The target was a bacterial IS200/IS605 family transposase.

Target sequence: MAQDYRHSNTSVSLLNYHFVWIVRRRRKLLEGTVDDRLKALIYQAVKEIDCEVIALETHYDHVHLFVNTHPRLAPYQVMHKVKGFTAHALRAEYPWLKTKLPSLWTRSYFVSTAGNVSGDTIKRYVEEQKSR

Starting minibinder sequence: QVRLEFVLEGPDDDDPNEQKILMMKKALPFFKKMLKILKKKIEDAKAAGASEKLILKYQNQYVFTAEQKKALEKALAAQ

The two are predicted to dock like this:
Amino acid sequence: MAQDYRHSNTSVSLLNYHFVWIVRRRRKLLEGTVDDRLKALIYQAVKEIDCEVIALETHYDHVHLFVNTHPRLAPYQVMHKVKGFTAHALRAEYPWLKTKLPSLWTRSYFVSTAGNVSGDTIKRYVEEQKSR
Amino acid sequence: QVRLEFVLEGPDDDDPNEQKILMMKKALPFFKKMLKILKKKIEDAKAAGASEKLILKYQNQYVFTAEQKKALEKALAAQ
């Protein structure tokens, strides 16, 4: 039996990911109702994997997502959910996307990750703010 | 510690290095904007008498974002 020797997830690690990804062929499609709907779908996708959107911005041909995740999710799992869910839903709701592009998104993304910031780093930040 | 990653999961139309640089360059102004937003959230939370836990959460996000911005600036300078 492949026994699960993973330690329990008793420590909540606040993992924050900043993602950037782009529309296929850099088409400036993220505007108007498409943009409004995309943002709603991203919130829904992130909620379905028990994560929290910290910030979300779209800029016509690219998306920025700042998200708080839990330790069980690697960046690729977040991106697979968000990109897959949004592409499927948007192309169903806006069928002209299917004829315009072979896919909604590129097969790439940029991610910036870090684990919890150390207590010492937070303490230094707090002390610096007291001095104004 | 901060980790920066460009991930390509298959064939694409554009040059991967050009996409990476583009995405990194787009990330920089977003980080700068996020730092301003988080600073205001910290200030507003303090003024509202929010819990120390909530304030620390925002401070954590601020410090994390600042470290990511610093790492990104270094990576872009190195091309």

All structures and effects on binding described here were computed, not measured in an experiment.

The first mutant, F6Y/Q61L, was predicted to bind about as well as the starting design, which remained the running best. On the binder's strand, F6 had rested against target S108, and tyrosine added a hydrogen bond to that serine. Binder Q19 lost its own bond to S108, so the change may have been only an exchange of partners. In the second helix, leucine at 61 lay against target I54 as glutamine had.

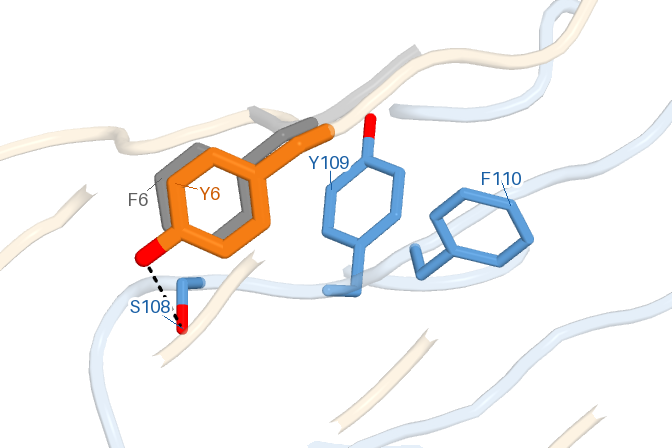
F6Y beside target S108, Y109 and F110, with the old side chain in gray, the new one in orange and the target's residues in blue. Dashes in these pictures mark polar contacts in a single prediction; the text goes by what most predictions agree on, which may be fewer bonds.

E67Q, in the binder's second helix, left predicted binding essentially unchanged and was not kept. The glutamate had no steady contact with the target, and the glutamine only grazed target V117. The charge apparently mattered little at such a peripheral site.

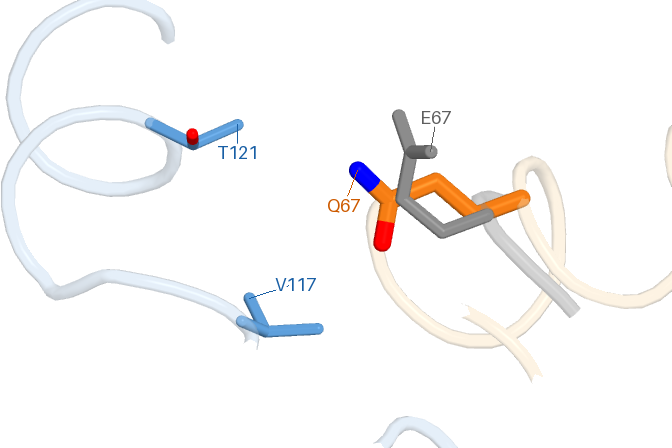
E67Q shown with target V117 and T121.

The calculation disfavored G10Q, in the loop after the binder's strand. Both residues merely brushed target R107, but contacts shifted elsewhere. Binder E9 lost its hydrogen bond to target H80 and leaned on target Y109, while target T106 lost contact with binder D12 and met binder Q19. Glycine may have allowed a loop shape that was harder to adopt with a side chain present.

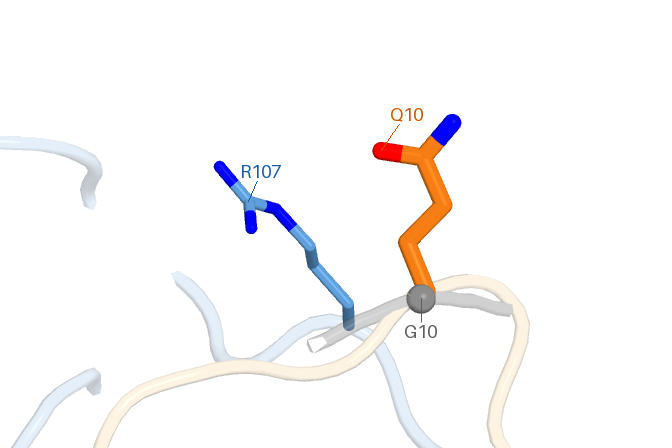
G10Q next to target R107.

With L72K in its second helix, the binder was predicted to bind far worse. Leucine had made a nonpolar contact with target F110. Lysine still reached that ring and added a hydrogen bond to target S112, but binder L4 came away from S112, and binder Q68 moved its bond from the backbone of target S112 to that of T113. The likely cost was a charge in a hydrophobic site, together with the disturbance to its neighbors.

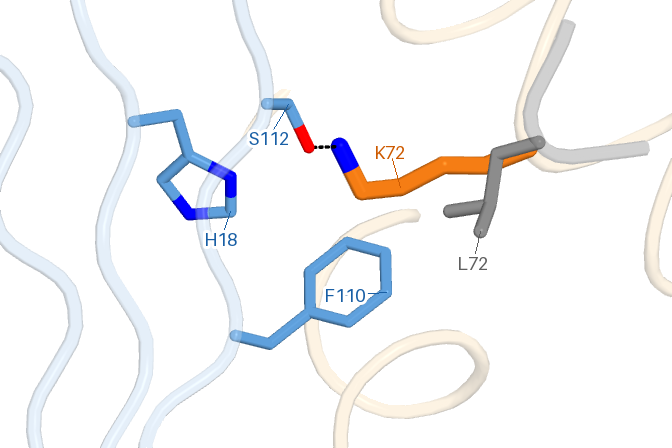
L72K among target H18, F110 and S112.

The double mutant E5A/E9I was strongly disfavored by the calculation. Alanine at strand position 5 preserved the main-chain hydrogen bond with target V111. Isoleucine at loop position 9 lost both the hydrogen bond to target H80 and the main-chain pairing with target R107, and binder D13 lost its salt bridge to target R25. The loosened loop pointed to E9I as the larger problem, although neither mutation was tried alone.

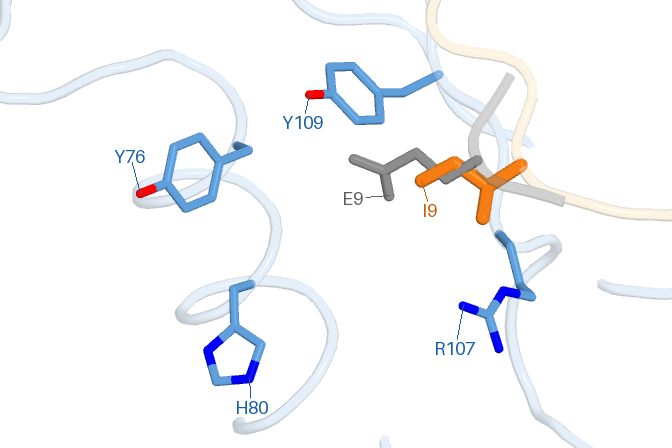
E9I with target Y76, H80, R107 and Y109.

Q19L/M23W, in the first helix, was predicted to bind much worse than the running best. Binder M23 had fitted among target V20, I22, S108, Y109 and F110. Tryptophan kept V20 and F110 and reached target W21, but gave up the others, suggesting that a rigid ring could not follow the path of the flexible methionine. Leucine at 19 stayed against target I22 but could not hydrogen-bond to S108. Either mutation could have contributed.

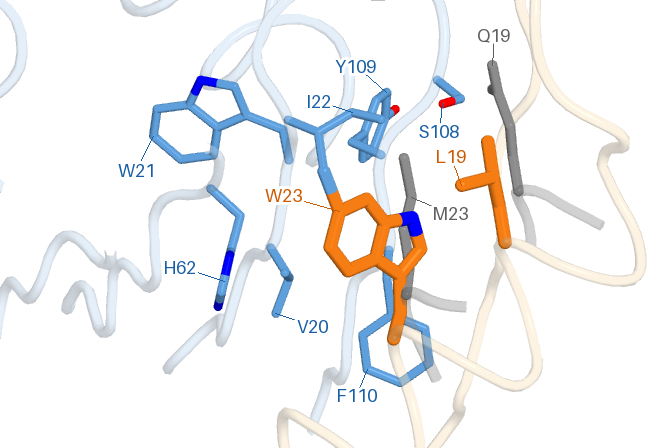
M23W and Q19L with target V20, W21, I22, H62, S108, Y109 and F110.

M23E/Q68R, with a mutation in each helix, was disfavored by the calculation. Glutamate at 23 formed hydrogen bonds to target S108 and the backbone of target F110, but lost methionine's packing against target V20 and F110, and binder Q19 no longer bonded to S108. Arginine at 68 kept the bonds to target S112 and extended to target N16. Placing a carboxylate in a largely nonpolar pocket plausibly outweighed the added bonds, though the arginine's share was not isolated.

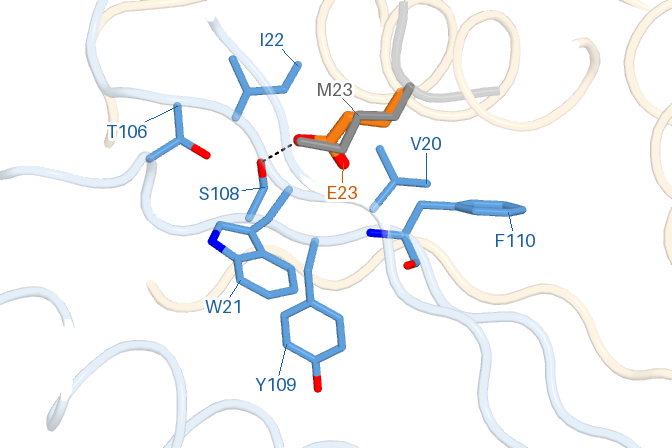
M23E with target V20, W21, I22, T106, S108, Y109 and F110.

The loop mutant G10Y was predicted to bind worse. Tyrosine lay against target R107 more fully than glycine had, yet the bond from binder E9 to target H80 and the contact between binder D12 and target T106 disappeared, just as with G10Q. The same losses with such different side chains supported the inference that this loop depended on glycine's backbone freedom.

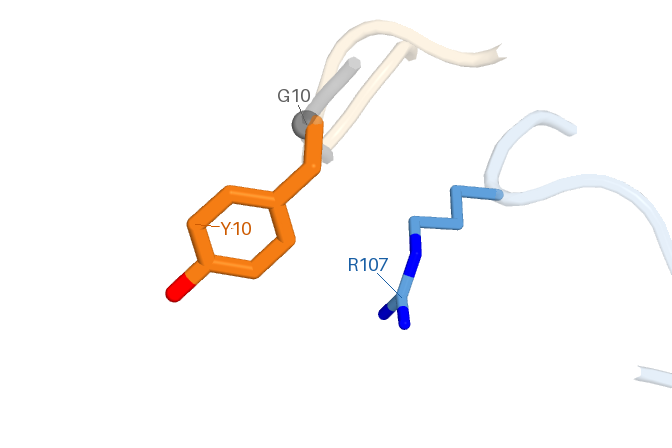
G10Y beside target R107.

For R3H/L22E, the prediction was worse binding. Histidine at strand position 3 maintained the main-chain pairing with target T113, and glutamate at 22, in the first helix, replaced leucine's packing against target R26 with a salt bridge. These contacts looked reasonable and did not explain the result.

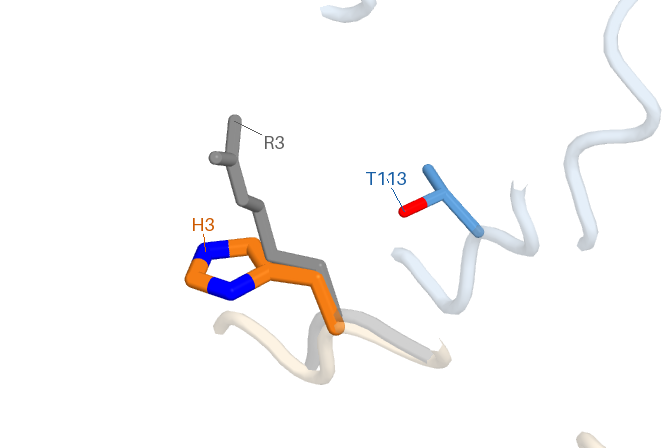
R3H next to target T113.

L38F/F64I was favored by the calculation and became the running best. In the first helix, L38 had made no steady contact, whereas phenylalanine reached target I54 and F66. In the second helix, F64 had touched target N16, F66, T113 and A114, and the smaller isoleucine retained only N16. Binder N60 gained contact with target N116 and a hydrogen bond to the backbone of target V117, and binder Q68 met target A114. Moving aromatic bulk between the helices may have covered the hydrophobic patch while letting the second helix settle, but the gain could be assigned only to the pair.

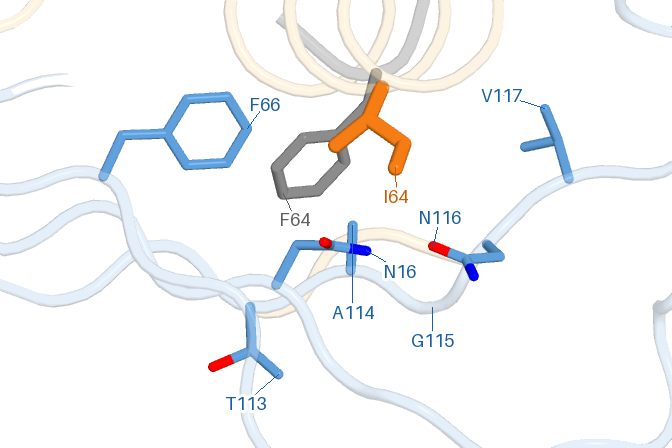
F64I with target N16, F66, T113, A114, G115, N116 and V117.

Made on that new background, F6I/M23E was predicted to bind far worse. Isoleucine at strand position 6 touched target F110 in place of S108, and binder E9 lost its main-chain pairing with target R107. Glutamate at 23 again bonded to target S108 while abandoning target V20 and F110. A new salt bridge from binder K26 to target D61 did not compensate. Every replacement of M23 had thus accompanied a predicted loss, though always alongside another mutation.

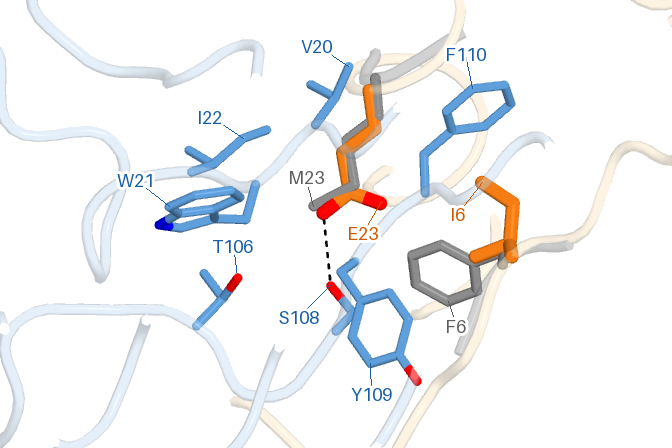
M23E and F6I with target V20, W21, I22, T106, S108, Y109 and F110.

K26F, in the first helix, was neither favored nor disfavored, and the lysine stayed. It had lain against target H62, close to the like charge of target R26. Phenylalanine removed that charge, kept H62 and added target V20 and I22. The contacts gave no clear reason why this brought no benefit.

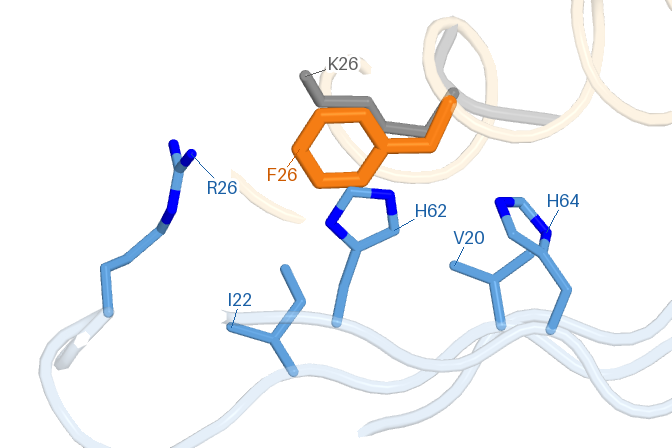
K26F among target V20, I22, R26, H62 and H64.

Q68M, in the second helix, was predicted to bind better and was carried forward with L38F/F64I. Glutamine had hydrogen-bonded to the side chain and backbone of target S112 and touched target A114. Methionine gave up those bonds, stayed against both residues, and also reached target F66 and T113. A flexible nonpolar chain probably suited this site because it extended the packing around F66 without the cost of stripping water from an amide.

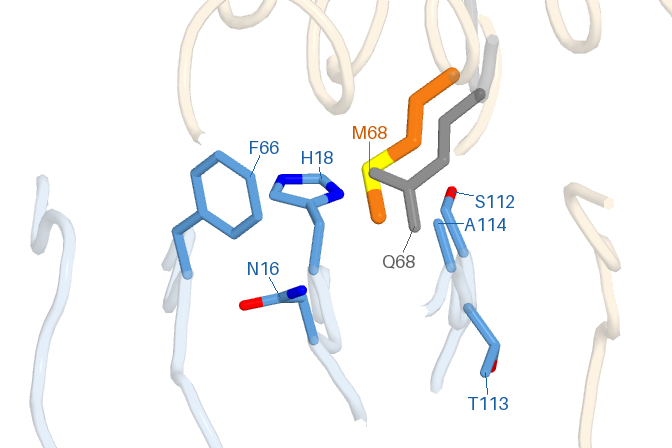
Q68M with target N16, H18, F66, S112, T113 and A114.

The calculation was indifferent to the loop mutation D12G, which was not retained. Aspartate had contacted target T106 and R107 and bonded to the R107 backbone, whereas glycine made no lasting contact. Those interactions seemed dispensable, which hinted that the earlier losses at binder position 10 owed more to loop shape or to binder E9 than to D12.

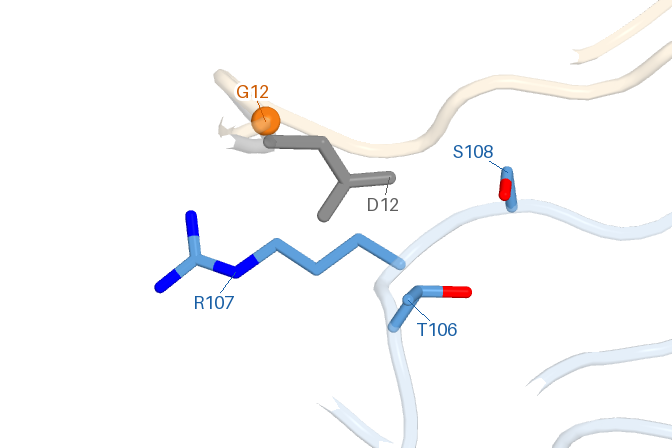
D12G beside target T106, R107 and S108.

R3K made no appreciable difference to predicted binding, so the running best stood. Lysine kept the main-chain hydrogen bond with target T113, as arginine and histidine had. This was consistent with a strand position that engaged the target through its backbone and accepted another long, positive side chain.

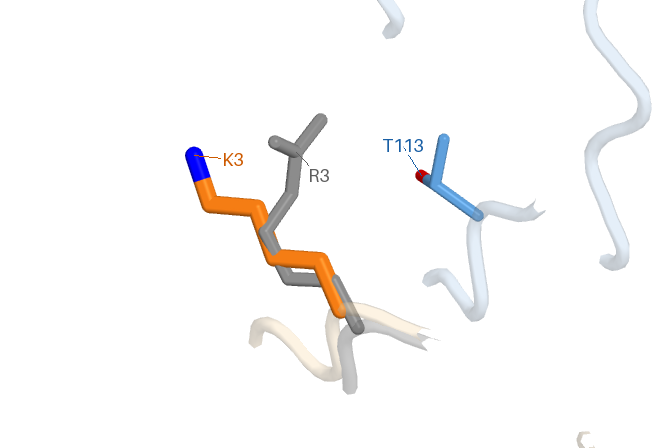
R3K shown with target T113.

F31Y, in the first helix, was predicted to bind about the same as the running best and was not adopted. The ring stayed against target H18, and its new hydroxyl bonded to target H18 and S112. Binder L72, however, lost contact with target F110, and some packing by the binder's loop also went. The added bonds may have merely offset those losses and the cost of burying a hydroxyl.

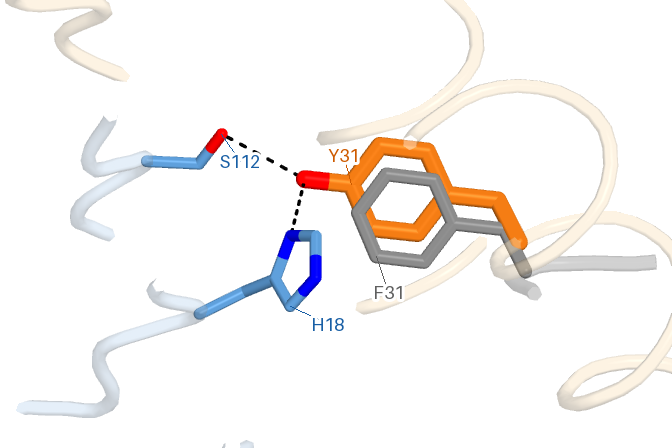
F31Y with target H18 and S112.

The best design overall was L38F/F64I/Q68M, which was predicted to bind better than the starting design and had a confidently modelled interface.

Final sequence: QVRLEFVLEGPDDDDPNEQKILMMKKALPFFKKMLKIFKKKIEDAKAAGASEKLILKYQNQYVITAEMKKALEKALAAQ

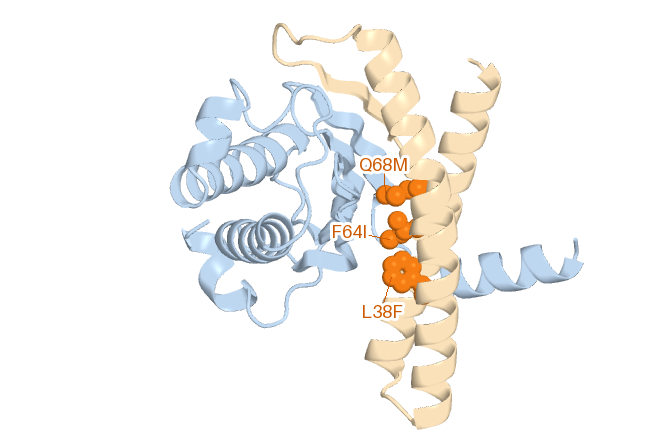
The whole final complex, with the target in pale blue, the binder in pale orange and the side chains of L38F, F64I and Q68M as orange spheres.

Taken together, the predictions favored a binder that paired a strand with the target's backbone and covered the adjoining sheet with nonpolar helix side chains. Binder positions 3, 5, 7 and 9 made main-chain bonds to target T113, V111, Y109 and R107, respectively. The following loop did best with glycine at 10 and with E9 able to bond to target H80, while D12 was expendable.

In the helices, the favored arrangement had a flexible methionine at 23 among target V20, I22 and F110, and leucine at 72 against F110. Around target F66, it combined an aromatic residue at 38 with the smaller isoleucine at 64, and used methionine at 68. Binder F30 also covered target H18, H64 and F66, and binder K33 and K57 formed salt bridges with target E57 and E52, but these positions were never varied.

The calculation argued against lysine at 72 and side chains at 10. On the less direct evidence of double mutants, it also argued against a charge or bulky ring at 23, isoleucine at 9, and the R3H/L22E combination. Extra hydrogen bonds or salt bridges were not enough to improve predicted binding, whereas both predicted gains brought a new nonpolar side chain against target F66.